Mutational analysis of a nanobody designed against a resolvase domain

The target was the N-terminal domain of a bacterial resolvase: MFRAGLYARVSTDDQQTMPLQIRALREYTVRRGWMIALQVKEIGSGASERQLREKLLEAARRREIDVVLVWRLDRWGRSVADLLATLQELEHLGVGFVSLTEALDL

The starting design was a nanobody of 125 residues: QVQLVESGGGSVQAGGSLRLSCAASGSINSLNLMGWFRQAPGKEREGVAALNVDDGRTYYADSVKGRFTVSLDNAKNTVYLQMNSLKPEDTALYYCAASNIDRGRYLRPGGYDYWGQGTQVTVSA

The two are predicted to dock like this:
């Protein structure tokens, strides 16, 4: 069974969209026949540190998930440098990364 | 951070009912899990019931199945524990717990990051 780690993040001004993100991510896992091994919700502002995202990276390092799933790239990365560094780490670990709205499946 | 406030505890005779409430600060949509735990004197804290906020799935300890019901009121940011057919063995301090992360550990304390102060339930014979 392919194991997914879901990450959803909204700003404090946009919290009402959290259920929409979660629904989209969970529906995608059903279509792919994936199980949800970890689901993380985070509320933060701008480029603030993503402390709970670290829980997904820790799970990847422990080989507890096979893929990270997000709605948009900007939910995961706070900057281009941050995005590239974390995606490179996931690639090194053999953990996939899927973003639903940018048609990106790495 | 999330603050949790329990209420509804009290004393009741065996066979009676109580409804516990747990009000969460902020929007419940920021949480993945909400659960109820209890601790009797001299015993370890044990999971009683839990609810996944997104899909409404519920989880119960075998000792309370069929007697207790956990439910969620999104409009009030409140989780309830309806306790029916109470027994003296249900006497304990009951805690509300929550997490922003679903780790698949629904009835284990290690699955939760936020805790209330507890509300006492006493069931006399």
């Amino acid at each position: 069974m392919f194991r997914a780690g879901l990450y959803a993040r909204v700003s404090t001004d946009d919290q009402q969209t959290m259920p929409l993100q979660i629904r989209a991510l969970r529906e995608y896992t059903v279509r792919r026949g994936w199980m949800i091994a970890l689901q993380v919700k985070e509320i933060g502002s701008g480029a603030s540190e993503r402390q709970l995202r670290e829980k997904l990276l820790e799970a990847a390092r422990r080989r507890e998930i096979d893929v990270v799933l997000v709605w948009r790239l900007d939910r995961w990365g706070r900057s281009v440098a941050d995005l590239l560094a974390t995606l490179q780490e996931l690639e090194h670990l053999g953990v996939g990364f899927v973003s639903l709205t940018e048609a990106l499946d790495l | 951070q999330v603050q949790l406030v329990e209420s509804g505890g009290g004393s009741v005779q065996a066979g009676g009912s109580l409804r516990l409430s747990c009000a969460a600060s902020g929007s419940i949509n920021s949480l993945n899990l909400m659960g109820w735990f209890r601790q009797a004197p001299g015993k370890e804290r044990e999971g009683v019931a839990a609810l996944n906020v997104d899909d409404g799935r519920t989880y119960y300890a075998d000792s309370v199945k069929g007697r207790f019901t956990v439910s969620l009121d999104n409009a009030k940011n409140t989780v309830y524990l309806q306790m029916n057919s109470l027994k003296p063995e249900d006497t304990a301090l009951y805690y509300c717990a929550a997490s922003n992360i679903d780790r698949g550990r629904y009835l284990r304390p290690g699955g939760y990051d936020y805790w209330g102060q507890g509300t006492q339930v006493t069931v006399s014979a």

The site centred on a target strand carrying L38, Q39, V40 and K41, with I43 just beyond. Helices contributed Q15, M18, P19, I22 and R26, as well as L52 and K55. The nanobody's CDR1 and CDR3 formed hydrogen bonds with the strand, while CDR2 brought two aspartates to the target's K41 and R26. All structures were computed, and changes in binding express how a predictive model rated each interface, with nothing measured. Numbering is sequential along each chain. Mutated residues belong to the nanobody and their contact partners to the target, and each mutant was compared with the parent sequence, the best design up to that point.

The first mutant combined L31→G in CDR1 with D54→M in CDR2. L31 made a backbone hydrogen bond to K41, while D54 lay against I22, hydrogen-bonded to Q39 and formed a salt bridge with K41. The pair ranked far worse, and no reliable complex was modelled. Methionine cannot replace the carboxylate's polar bonds and glycine may loosen the loop, so either could have been responsible.

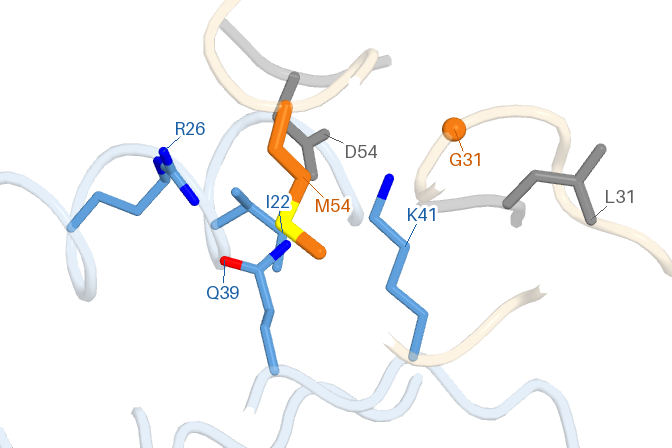
D54→M and L31→G overlaid on the parent's pose near target I22, R26, Q39 and K41, with old side chains gray, new ones orange and target residues blue. In every panel, a dashed line is a polar contact in that particular model; the description keeps to bonds found in a majority of the models.

S27→N altered a CDR1 residue that grazed Q15, and I101→P a CDR3 residue resting on L38, V40 and K55. Together they were predicted to be severely damaging, leaving the binding mode uncertain. Proline probably disturbed both the hydrophobic contact and a backbone whose neighbouring residues paired with the target strand, although it was not tested alone.

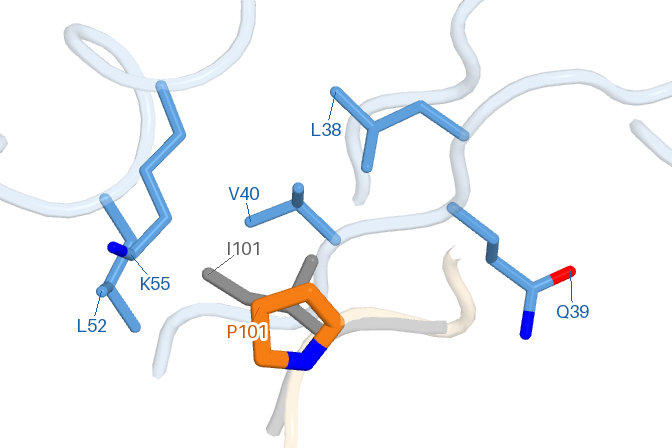
I101→P beside target L38, Q39, V40, L52 and K55.

N32→Q was paired with R103→V. In CDR1, N32 hydrogen-bonded to the side chain and backbone of Q39 and packed against Q39 and K41; in CDR3, R103 lay on L38, near the like charge of K55. This mutant ranked far worse and could not be placed with confidence. The longer glutamine may not have fitted so close to the strand, and valine may also have contributed.

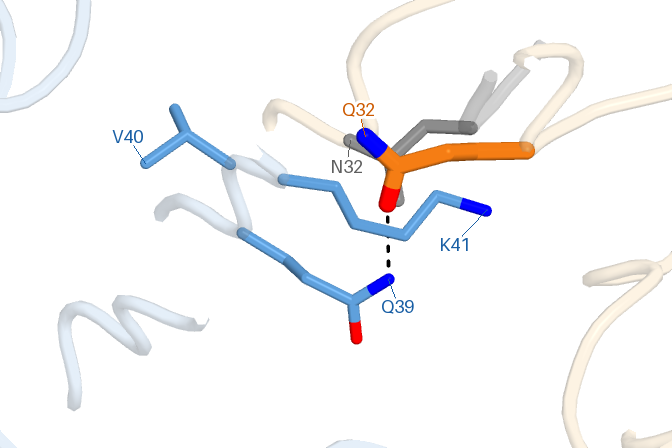
N32→Q with target Q39, V40 and K41.

L31→F was then made alone, at a position that bonded to K41 through its main chain. It was predicted to be advantageous and became the parent sequence. F31 kept that bond and added no contact, so the interface offered no explanation; the ring may have supported the loop's conformation.

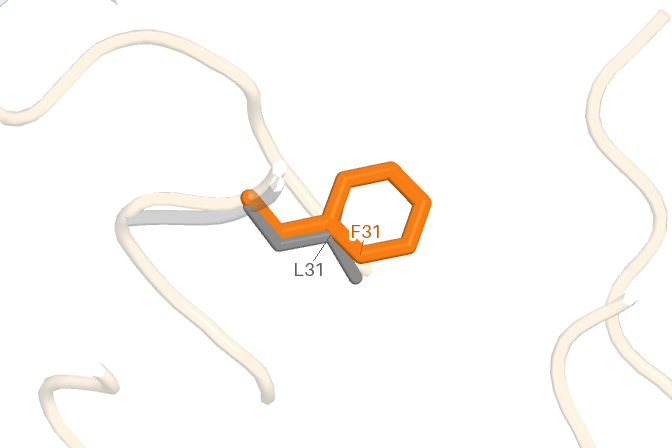
L31→F, with no target residue near enough to be drawn.

The next mutant carried N29→E and D102→V. N29, in CDR1, packed against P19 and made a backbone hydrogen bond to K41, and D102, in CDR3, paired backbone to backbone with Q39. The combination was predicted to destabilize the complex greatly. Both new residues kept these interactions, and only the touch of the nanobody's S27 on Q15 disappeared, which hardly accounted for so large a loss.

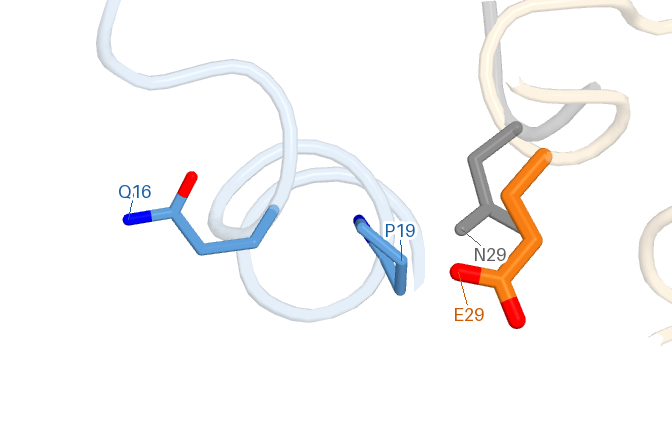
N29→E near target Q16 and P19.

S30→G removed a CDR1 side chain resting on I43, while D102→N neutralized the residue paired with Q39. The mutant ranked better, and both mutations were carried forward. G30 only brushed K41 and I43, N102 preserved the pairing, and the nanobody's N29 gained a hydrogen bond to the backbone of Q15. Glycine may have let CDR1 settle more closely, though the two effects were not separated.

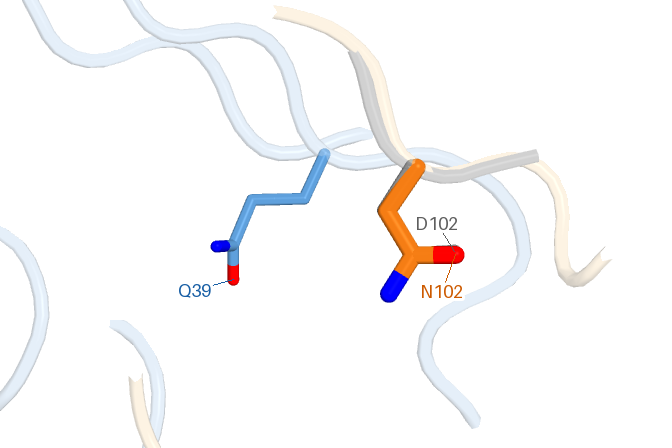
D102→N next to target Q39.

N29→D and N32→S followed. N29 now touched P19 and the Q15 backbone, and N32 still bonded twice to Q39 while packing on it and K41. The pair was predicted to be helpful and entered the parent sequence. D29 stayed on P19 and exchanged the Q15 bond for a backbone bond to K41, whereas S32 kept just a hydrogen bond to Q39. A smaller residue may have sat more comfortably against the strand despite touching less of it.

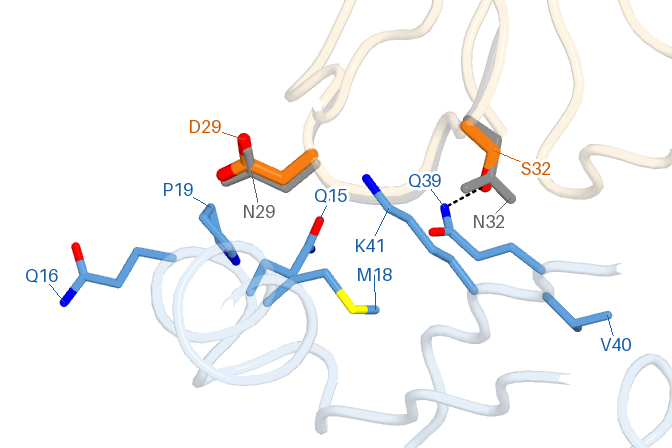
N29→D and N32→S among target Q15, M18, P19, Q39 and K41.

G30→S and S32→N restored two starting residues, replacing a glycine that skimmed K41 and I43 and a serine bonded to Q39. This reversion ranked worse. S30 again packed on I43 and N32 recovered its former contacts with Q39 and K41. Additional contact was therefore no guarantee of a better prediction, and at least one of these positions apparently favoured the smaller residue.

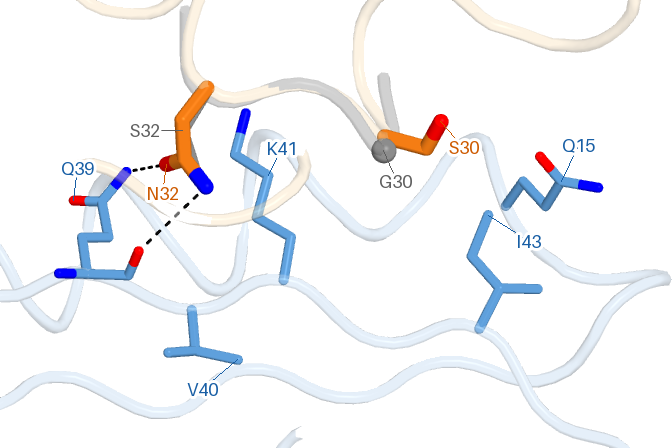
S32→N and G30→S with target Q39, V40, K41 and I43.

G30→A added a methyl group beside K41 and I43, and N102→G removed the side chain from the residue paired with Q39. The mutant was predicted to be harmful. A30 reached I43, and G102 retained the backbone bond. Crowding in CDR1 or added flexibility in CDR3 could each have caused the decline.

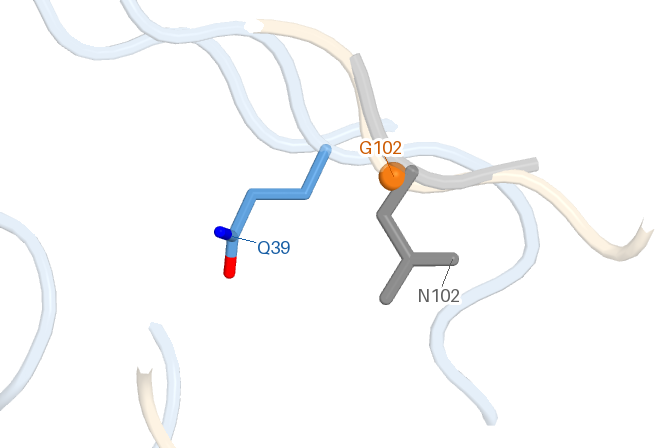
N102→G beside target Q39.

F31→L and N102→D reverted two residues that bonded through their backbones, to K41 and Q39 respectively. The pair was predicted to be tolerated, with no clear gain, and the parent sequence was kept. Both bonds persisted, and the nanobody's I101 regained contact with L38. Unless the effects cancelled, phenylalanine mattered less here than in the starting design.

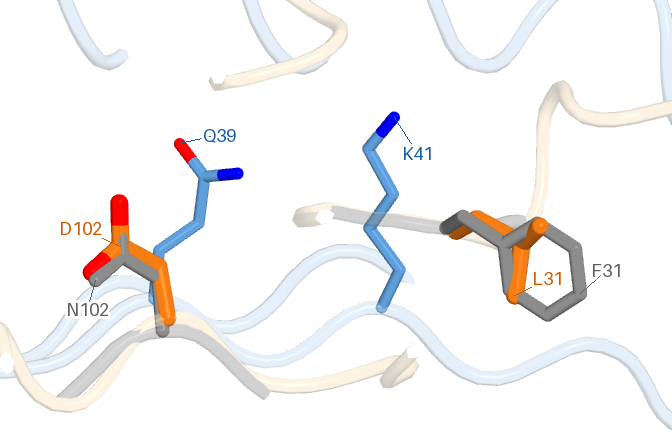
N102→D and F31→L with target Q39 and K41.

N52→E changed a CDR2 residue at the edge of R26, and N100→Y a CDR3 residue that paired with the K41 backbone and packed on the target's L52. The result ranked far worse. E52 formed a salt bridge with R26, but Y100 lost the backbone pairing and scarcely reached L52. Other contacts shifted too: the nanobody's D29 left P19, its S32 lost Q39, and its R57 approached the like charge of R26. The bulky ring plausibly pushed the loops out of place.

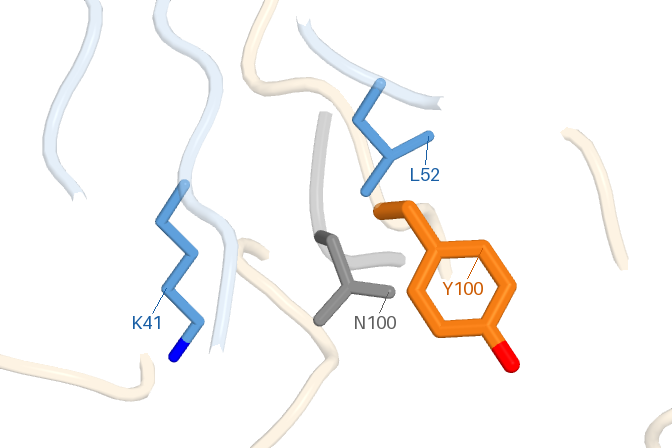
N100→Y near target K41 and L52.

G30→D was combined with N52→W, at positions in light contact with K41 and I43 and with R26, respectively. Together they were predicted to be highly damaging. The nanobody adopted a different pose, with W52 on I36 and D30 just reaching K55, suggesting that the original arrangement could not accommodate one or both larger residues.

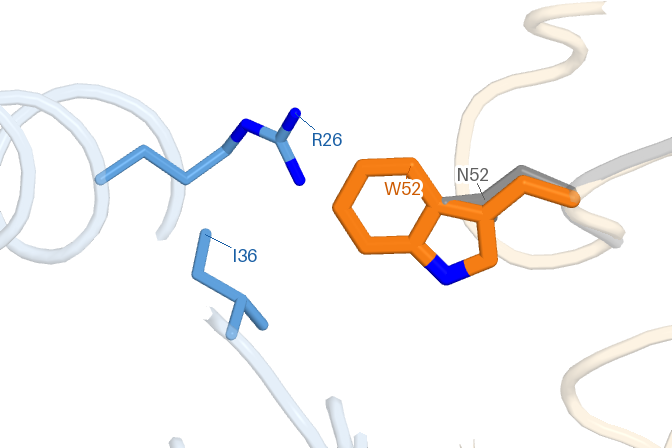
N52→W with target R26 and I36, the old binder overlaid on the new pose.

D29→R reversed the charge of the residue on P19, which also bonded through its backbone to K41, and N102→S shortened the partner of Q39. The mutant ranked about level with the parent sequence and was not adopted. Both backbone bonds survived, and R29 spread across Q15, Q16 and P19. A negative charge thus seemed unnecessary at position 29.

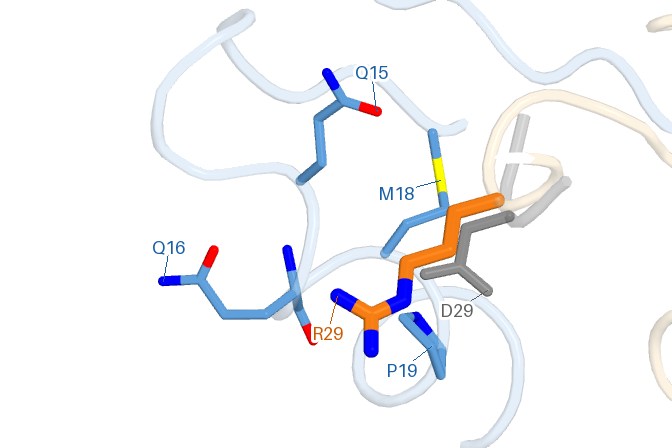
D29→R against target Q15, Q16, M18 and P19.

D29→G removed the side chain lying on P19, while N52→Y placed a ring where asparagine had skimmed R26. A large destabilization of the complex was predicted, and no dependable pose emerged. Lost helix packing, a floppy pair of adjacent glycines in CDR1 or excess bulk in CDR2 were all possible causes.

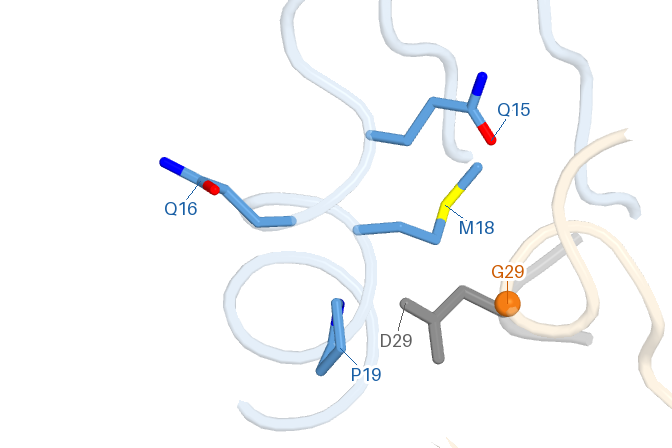
D29→G beside target Q15, Q16, M18 and P19.

N52→D alone introduced a charge at the same marginal contact with R26, without altering size. It was predicted to be harmless but no improvement, so N52 remained. D52 formed a salt bridge with R26, and the nanobody's D54 traded its packing on R26 for another. With the nanobody's D55 already serving this arginine, further negative charge probably had little to add.

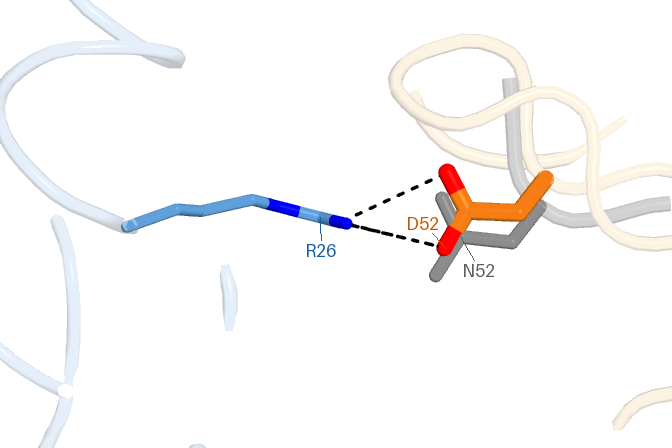
N52→D facing target R26.

G30→D was also examined alone, replacing the glycine that lay lightly against K41 and I43. It ranked far worse. D30 packed on I43, where a carboxylate would be a poor match for the hydrophobic side chain. Since the serine and alanine mutants had also declined, albeit alongside other mutations, the position more likely needed glycine's small size or backbone freedom.

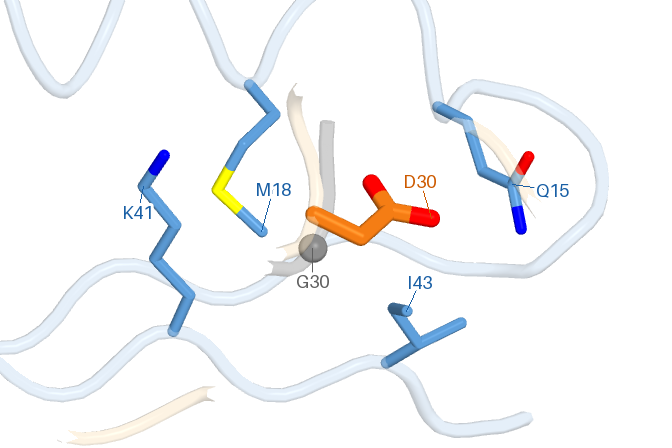
G30→D among target Q15, M18, K41 and I43.

D29→V was made together with R103→A. D29 touched P19 and bonded to K41, while R103 lay on L38 and now formed a salt bridge with the target's E64. The pair was predicted to stabilize the complex and became the parent sequence. V29 kept the backbone bond and packed against Q15, M18 and P19, whereas A103 only grazed A37 and L38. Valine plausibly suited this largely nonpolar patch, though the gain could not be assigned to it alone; the arginine's salt bridge was apparently dispensable.

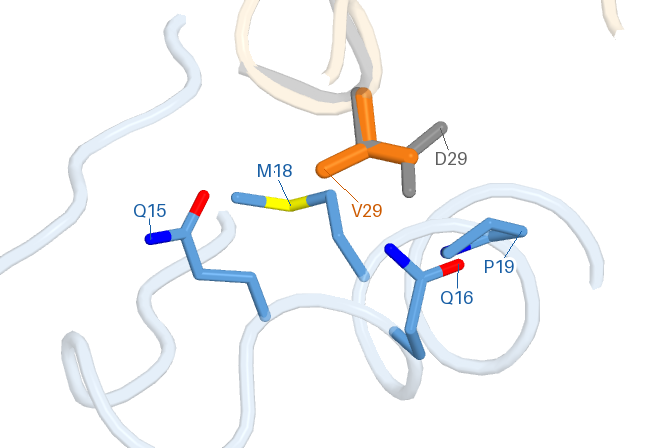
D29→V with target Q15, Q16, M18 and P19.

N100→D placed a charge on the residue that paired with the K41 backbone and rested on the target's L52. It was predicted to be very harmful. D100 lost both interactions and instead formed a salt bridge with R26, while the nanobody's D54 lost its packing there. Because aspartate matches asparagine in size, the charge probably disfavoured the original placement beside a leucine.

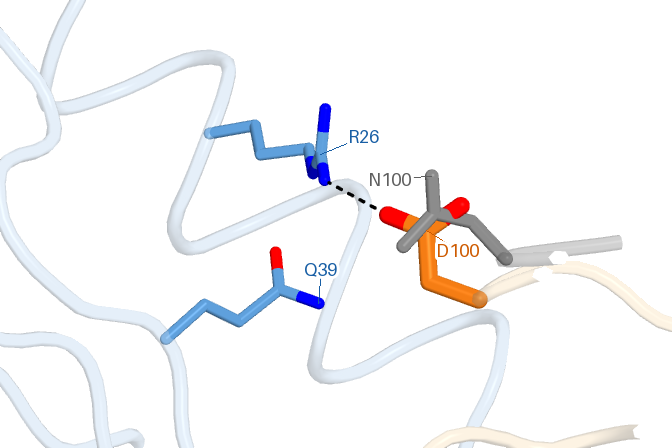
N100→D with target R26 and Q39, the old binder overlaid on the new pose.

The best design overall carried N29→V, S30→G, L31→F, N32→S, D102→N and R103→A. It ranked far better than the starting design, and its interface was predicted with confidence: QVQLVESGGGSVQAGGSLRLSCAASGSIVGFSLMGWFRQAPGKEREGVAALNVDDGRTYYADSVKGRFTVSLDNAKNTVYLQMNSLKPEDTALYYCAASNINAGRYLRPGGYDYWGQGTQVTVSA

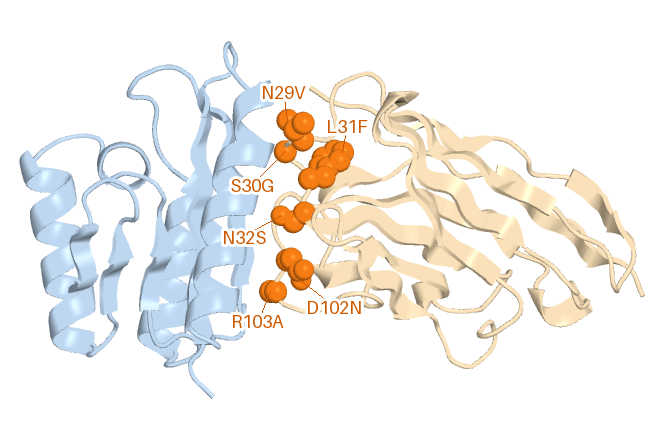
The final complex, with the target pale blue, the nanobody pale orange and side chains differing from the start as orange spheres.

For this target, the predictions favoured a binder that held the exposed strand through main-chain hydrogen bonds, from positions 29, 31 and 100 to K41 and from 102 to Q39. Around these, they favoured valine at 29 against M18 and P19, glycine at 30, leucine or phenylalanine at 31, and serine at 32 for Q39. In CDR3 the best design had neutral asparagine at 100, hydrophobic isoleucine at 101 against V40 and K55, a small polar residue at 102, and only alanine at 103. In CDR2, D54 engaged Q39 and K41 and D55 engaged R26, although neither was tested alone. The clearest things to avoid were aspartate at 30 or 100; large residues at 52 or 100 and proline at 101 also appeared only in poorly ranked double mutants. Extra salt bridges to R26 brought no predicted benefit, and never compensated for losing the backbone pairing with the strand.